User: My target is a DUF3617 family protein from Alphaproteobacteria. Where does this 70-residue minibinder sit on it?

Target: MTVLGTITRTLGVVATLSAMALLPVLPSYAANEDIFLQCDGEVHSRLLAFTDGQLETEESGPADRRLHIQIRNTKRAVVMDHPSGEVLFGASQCKLSKLKVACEVDDGDKSRQMFISRTSGNAMFEGYSQTSGEKSTLVVESYACIKEDREPLF

Starting binder: FIEQLVKNLKKILKKAKVSEKKIKEEEKELDALLAKYEEKAKKSDGDGFDIAWSFAMESLDAFEDFFNNL

This is the structural model for those sequences.
């Protein structure tokens, strides 16, 4: 329903209580639906490195990095590596559903995907890359994500 | 998620310098494992994280064992 206050003319001061003209739009531009997550590596990561026909695997403790996730308008998610600031998934590469956030990029020689549970905060990341045609790496990592309260510096 | 992991593992497997017969056997094992976990996902009413994680760890273990036994 579009209500345009048609004040055909207002010469002089008309003390008209057109309260509808006071709020031109209730734009839920959804600006306040931002959710910020901080994700720390959990328990284990697995790295597979394949070089010249040889597979080496490594199981280590928690991933050595932190991820920051910004969710806007309940349907756009951006995933960034911290502290490097590298964007791992942009807004168009993530889909939110009722129970999870799913992000995926596949550029042929490189791919990565991430799954974040909206009910538990547990997350899973897989990264694959192939360089020089002979070297391939695949990593699987788990993360625990918590909602963070960011205060703006400006 | 788990389907893409198998796809990437198969990409690595195709670069292995082993017989085509062994490659096909490992691919069959990975596909069987995927089918097992997809069936578990149908029975689950959760978000599927525990299933996906268990699949990833089991499939990576099988993949590593394949190369250790060459």
């Amino acid at each position: 329903m579009t209500v345009l206050g048609t004040i055909t003319r207002t010469l002089g001061v008309v003390a008209t209580l057109s309260a509808m003209a006071l709020l031109p739009v209730l734009p839920s531009y959804a600006a306040n639906e931002d959710i910020f997550l901080q994700c720390d590596g959990e328990v284990h990561s697995r790295l597979l490195a394949f070089t010249d026909g040889q597979l080496e695997t490594e199981e280590s403790g928690p991933a050595d990095r932190r991820l920051h996730i910004q969710i806007r308008n309940t349907k756009r998610a951006v995933v960034m590596d911290h502290p490097s600031g590298e964007v791992l998934f942009g807004a168009s590469q993530c889909k939110l559903s009722k129970l999870k956030v799913a992000c995926e990029v596949d550029d042929g020689d490189k791919s990565r995907q991430m799954f974040i549970s909206r009910t538990s905060g547990n997350a899973m990341f897989e990264g694959y890359s192939q360089t020089s045609g002979e070297k391939s790496t695949l990593v699987v990592e788990s993360y625990a994500c918590i909602k963070e309260d960011r205060e703006p510096l400006f | 998620f788990i389907e893409q992991l198998v796809k990437n593992l198969k990409k690595i497997l195709k670069k292995a310098k082993v017989s085509e017969k062994k490659i096909k056997e490992e691919e069959k094992e990975l596909d069987a494992l995927l089918a097992k976990y997809e069936e578990k996902a149908k029975k689950s009413d959760g978000d599927g994280f525990d299933i996906a994680w268990s699949f990833a760890m089991e499939s990576l273990d099988a993949f590593e064992d394949f190369f250790n036994n060459l």

Expert: Its first and third helices lie across the target's β-strands, where hydrophobic L48, F50, F115, M124 and L138 mix with charged R46 and E126. All structures and binding changes here are computed, not measured. Each variant is made from the best design so far, the reference, and compared with it.

User: Would L5H+K15M make a stronger or a weaker candidate?

Expert: In helix 1, L5 rests against target E126 and L138, while K15 touches F50 and hydrogen-bonds to Q130 and S136. Stronger, the prediction says, so this becomes the reference. H5 hydrogen-bonds to target E126, and M15 trades its hydrogen bonds for packing along E134, K135 and S136. Either mutation could be responsible.

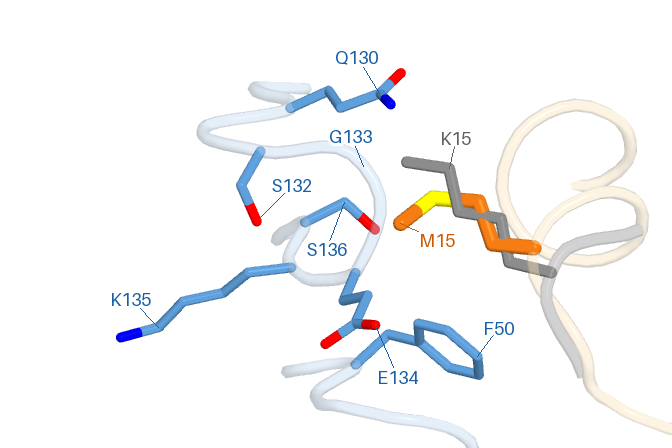
K15M near target F50, Q130 and S136, with the old side chain gray, the new one orange and target residues blue. These views use one predicted model apiece and draw its polar contacts as dashes; the text follows the consensus of the predictions, so the two can differ.

User: What's the likely effect of W53S+M57N?

Expert: In helix 3, W53 covers target M124 and S142, and M57 meets R46. Likely no real change, so the reference stays. Both smaller replacements only graze the target, suggesting that the bulky originals contribute little in this design.

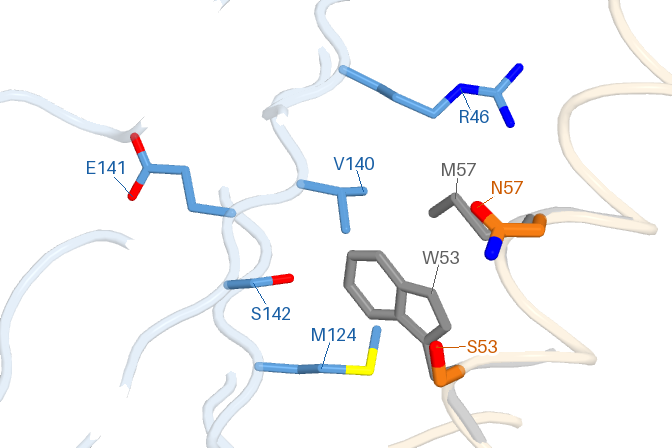
W53S+M57N beside target R46, M124 and S142.

User: Does L9I+D47S reduce affinity?

Expert: Binder L9 brushes target L138, and loop residue D47 hydrogen-bonds to target S117 and T119. No, predicted affinity holds steady, and neither mutation is kept. I9 remains marginal, while S47 keeps the S117 bond, so the T119 bond may be dispensable.

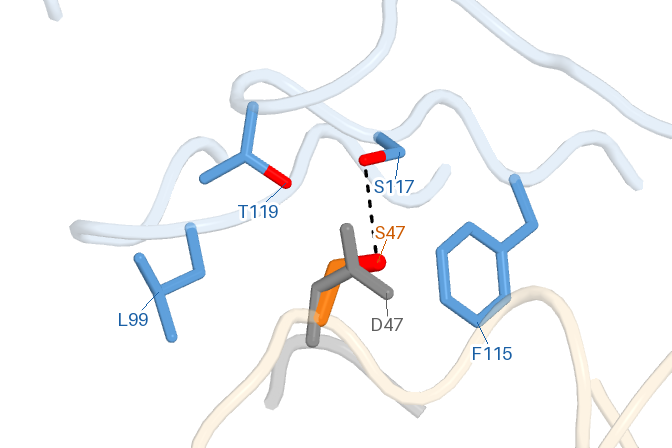
D47S beside target L99, S117 and T119.

User: Is D45I+G46I stronger or weaker?

Expert: Both binder loop residues only skim target L99. The variant is predicted to be equivalent and is set aside. Neither isoleucine settles against the target, so their hydrophobic surface probably goes unused.

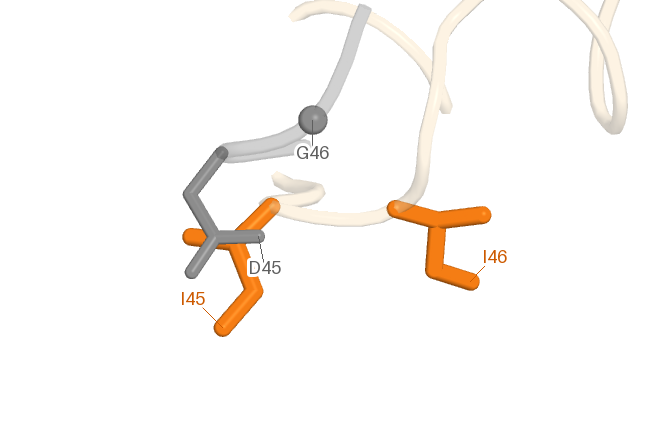
D45I+G46I, with the old binder overlaid on the new pose and no target residue near enough to draw.

User: What should I expect from W53M+F63V?

Expert: W53 lies against target M124 and S142, and F63, further along helix 3, against target L48 and L55. Expect much the same binding, with the reference unchanged. M53 retains M124, while V63 hardly reaches its partners. Both positions apparently tolerate less bulk here.

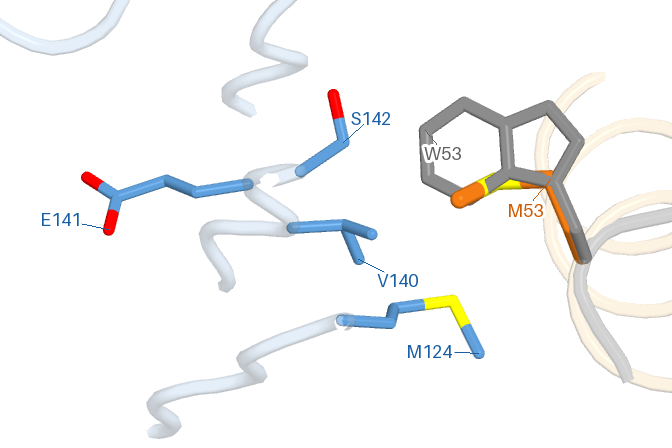
W53M near target M124, V140 and S142.

User: Does Q4R+L60M lower affinity?

Expert: Binder Q4 touches target E104 and Q113 and hydrogen-bonds to D106; binder L60 meets target R46 and L48. No, modelled affinity rises, and both mutations carry forward. R4 forms salt bridges with E104 and D106, and M60 extends to V140. Charge pairing and longer hydrophobic reach are both plausible causes.

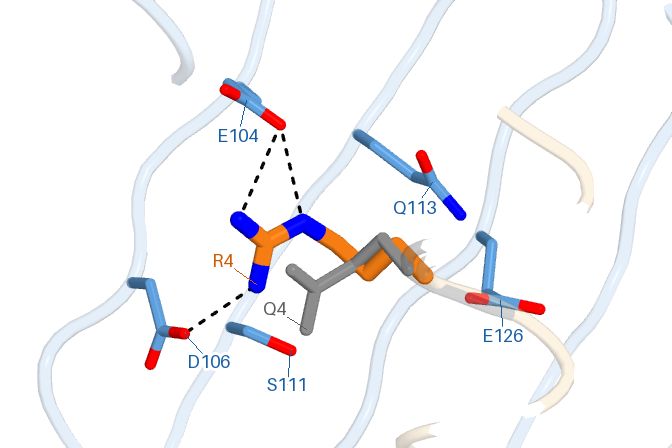
Q4R beside target E104, D106 and Q113.

User: Is F1W+N8Q predicted to be a stronger or a weaker candidate?

Expert: The binder's F1 makes a backbone hydrogen bond to target Q113 and nestles among F115, M124 and E126. Its N8 hydrogen-bonds to target S111 and E126. The variant is predicted to be far weaker, so the reference stands. W1 adds target V140, but Q8 loses the E126 bond. The longer amide may fit poorly, or the larger ring may disturb the helix's seating.

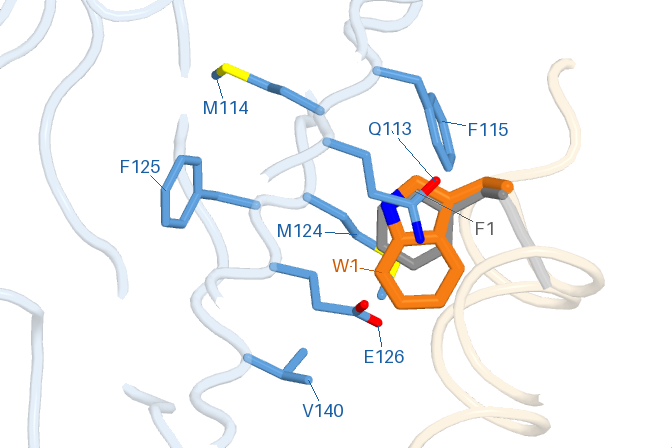
F1W among target Q113, F115, M124 and V140.

User: What is H5L+F49Y likely to do?

Expert: H5 hydrogen-bonds to target E126, and F49 in helix 3 contacts target F115, N122, A123 and M124. A gain in binding is predicted, making this the reference. The restored L5 regains target L138, while Y49 keeps the ring's packing and hydrogen-bonds to the A123 backbone. That bond may help, though its effect isn't isolated.

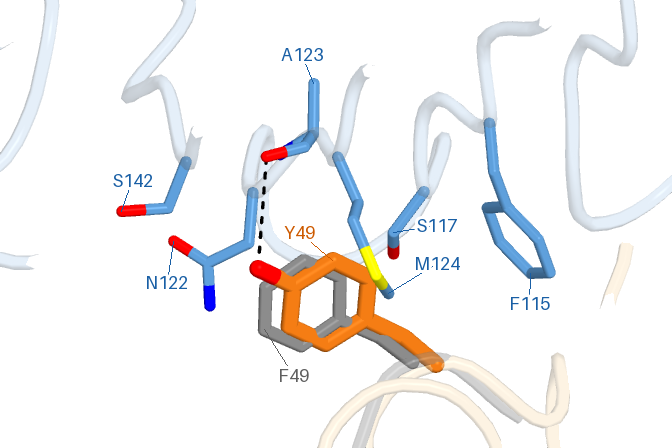
F49Y beside target F115, A123 and M124.

User: Does A16L+Y49D weaken binding?

Expert: A16, in a binder loop, grazes target F50, and Y49 sits against target F115 and N122 through M124. Yes, predicted affinity falls sharply, and the pair is dropped. L16 gains packing with F50, while D49 bonds to target S120 and N122 but loses A123 and M124. The new contacts probably cannot replace the ring.

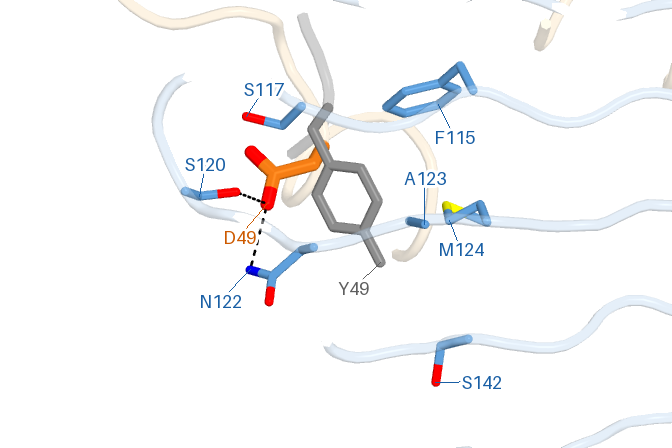
Y49D near target F115, S120, N122 and M124.

User: Is Y49S+W53Q a stronger or a weaker candidate?

Expert: Both binder rings touch target M124, with Y49 also bonding to A123 and W53 reaching S142. Weaker in the prediction, so the reference holds. S49 touches target F115 and bonds to N122, while Q53 keeps only M124. Since position 53 tolerates serine in an earlier variant, losing tyrosine is the likelier cause.

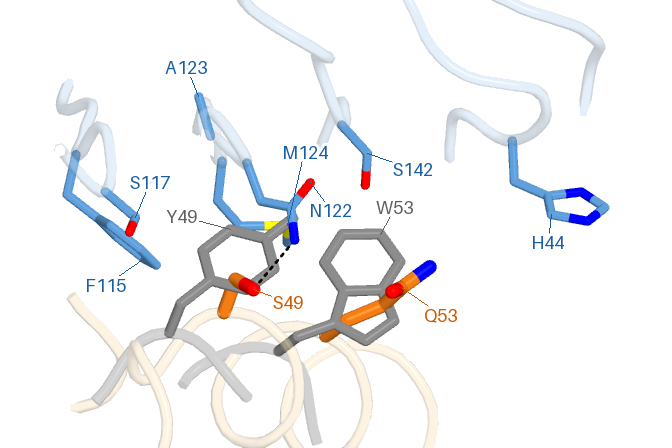
Y49S+W53Q near target F115, N122, M124 and S142.

User: What's the likely effect of N8T+A56S?

Expert: Binder N8 bonds to target S111 and E126, and A56 in helix 3 just reaches M124. Computed binding is about the same, so neither is adopted. S56 stays peripheral, and T8 keeps the E126 bond, which may matter more than the one to S111.

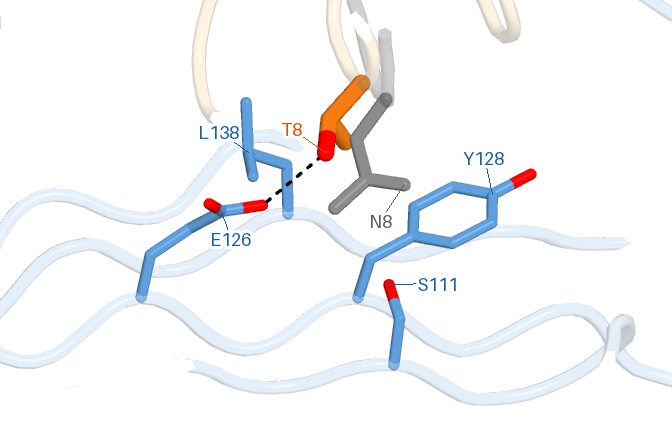
N8T beside target S111, E126 and Y128.

User: Does A52I+F55Y reduce affinity?

Expert: In helix 3, A52 brushes target M124, and F55 has no lasting target contact. No, affinity is predicted to increase, and this becomes the reference. I52 presses against target F115 and M124, while Y55 stays off the interface. Filling that hydrophobic gap is the likelier explanation, though Y55 could act indirectly.

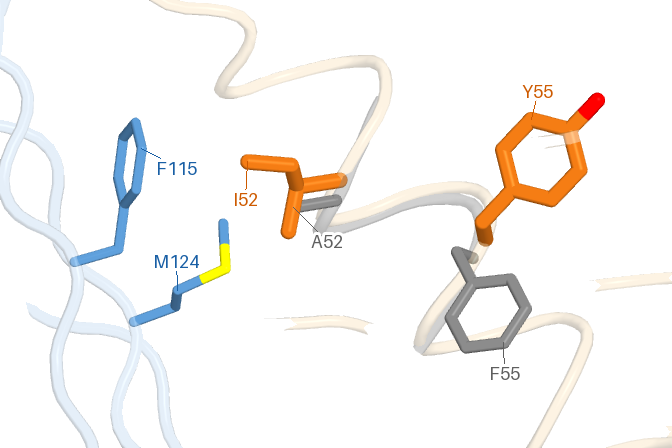
A52I+F55Y with target F115 and M124.

User: Would N8V+I12Y be stronger or weaker?

Expert: In helix 1, N8 bonds to target S111 and E126, and I12 tucks against F50, Y128 and L138. Much weaker, as modelled, so it is discarded. Valine's side chain cannot hydrogen-bond, while Y12 bonds to the target backbone at L48, T137 and L138. Lost polar pairing or crowding by tyrosine may outweigh those bonds.

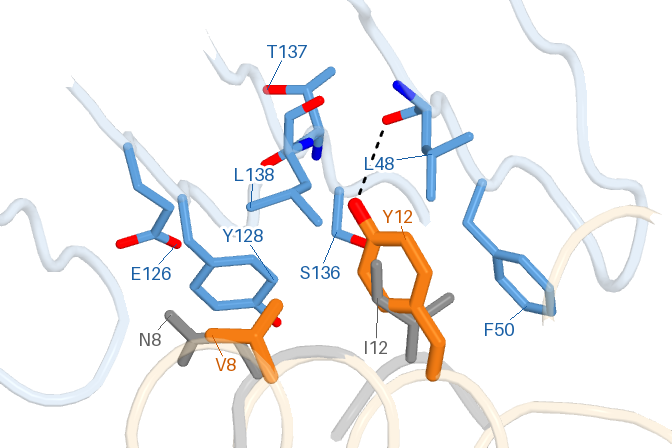
N8V+I12Y among target L48, F50, E126, Y128 and L138.

User: How is L5F+I12L likely to fare?

Expert: Binder L5 contacts target E126 and L138, and I12 contacts target F50, Y128 and L138. A large loss in binding is expected, leaving the reference in place. F5 adds target V140, while L12 leaves Y128 and L138 for target L48, S136 and T137. Shape seems to matter beyond hydrophobicity, at either position or both.

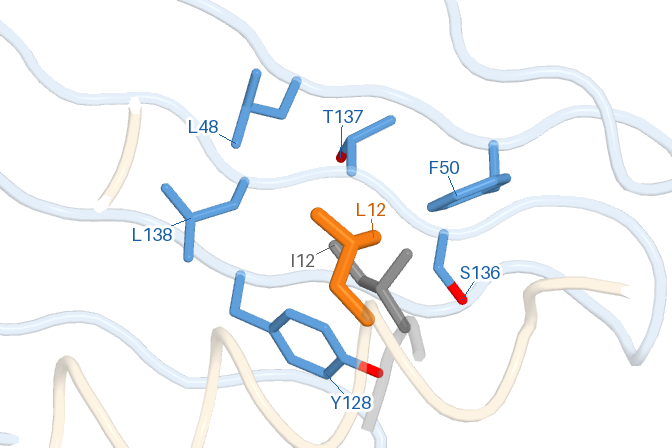
I12L among target L48, F50, Y128 and L138.

User: Does K17P+W53M cost affinity?

Expert: The binder's loop residue K17 has no stable target partner, while W53 now touches target H44, M124, V140 and S142. Yes, computed affinity drops steeply, and neither is kept. P17 meets target G53, and M53 retains only M124. W53M is tolerated earlier, so proline may distort the loop, but tryptophan may also matter more in this reference.

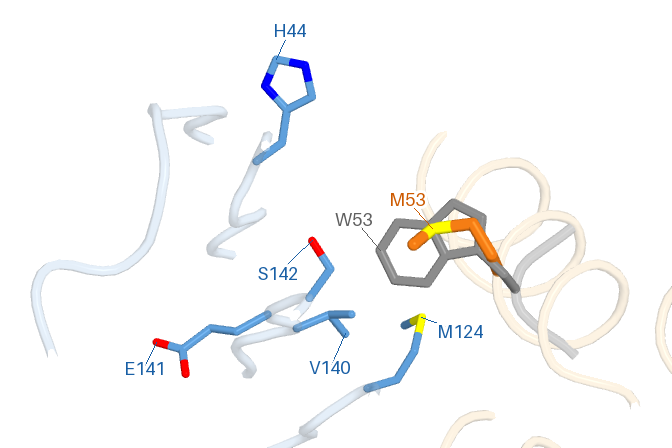
W53M near target H44, M124, V140 and S142.

User: Would Y49K+F67L strengthen or weaken the candidate?

Expert: Y49 holds the patch around target F115 and A123, and F67, late in helix 3, covers target F50 and L55. Predicted binding weakens greatly, so the reference remains. L67 keeps both partners, whereas K49 gains a salt bridge with target E42 but loses F115 and A123. The missing tyrosine is again the main suspect.

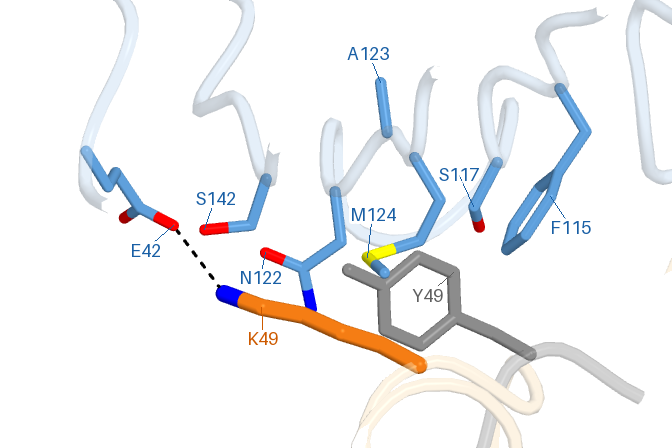
Y49K near target E42, F115, A123 and M124.

User: What's the likely effect of F1Y+M15F?

Expert: Binder F1 lies against target Q113 and M124 through E126, and M15 against target F50 and G133 through S136. The prediction is a large loss, so this is not retained. Y1 loses target F125, and F15 gains Q130 but loses G133, K135 and S136. A rigid ring may follow that stretch less well than methionine, though the new hydroxyl at position 1 could also hurt.

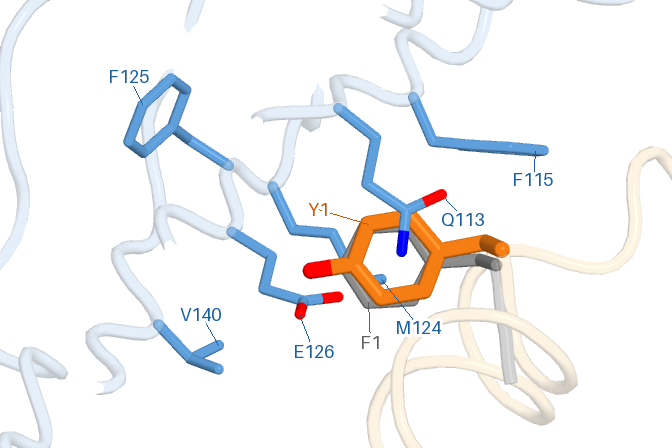
F1Y beside target Q113, M124, F125 and E126.

User: Which design comes out best overall?

Expert: The one carrying Q4R+K15M+F49Y+A52I+F55Y+L60M, with position 5 back to leucine. Its interface is confidently modelled, and it is predicted to bind far better than the start.

Final binder: FIERLVKNLKKILKMAKVSEKKIKEEEKELDALLAKYEEKAKKSDGDGYDIIWSYAMESMDAFEDFFNNL

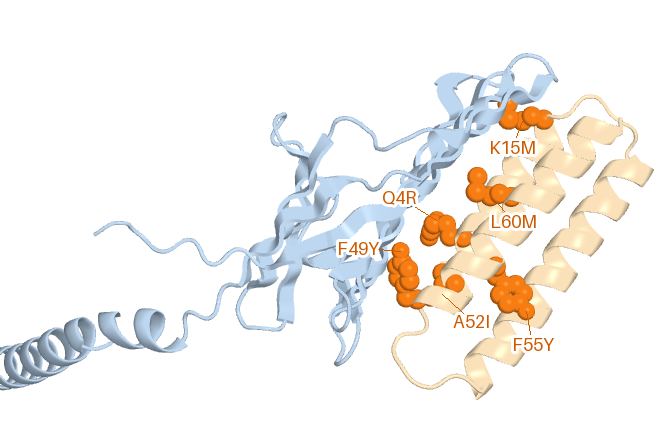
The final complex, with the target pale blue, the binder pale orange and side chains that differ from the start as orange spheres.

User: What does this target want from a binder?

Expert: The predictions favor covering target F115 and M124 with an aromatic at binder position 49, preferably tyrosine, and isoleucine at 52. On helix 1, they favor arginine at 4 facing target E104 and D106, a short hydrogen-bonding residue at 8 for E126, isoleucine at 12 against Y128 and L138, and flexible methionine at 15. On helix 3, M60 reaches target V140, while binder D61 and E64 pair with target R46, although no variant tests those salt bridges.

They disfavor small polar or charged residues at 49. Larger rings at 1, phenylalanine at 5 or 15, glutamine or valine at 8, tyrosine or leucine at 12 and proline at 17 all appear in variants predicted to be much weaker. Because the mutations come in pairs, each individual preference remains an inference.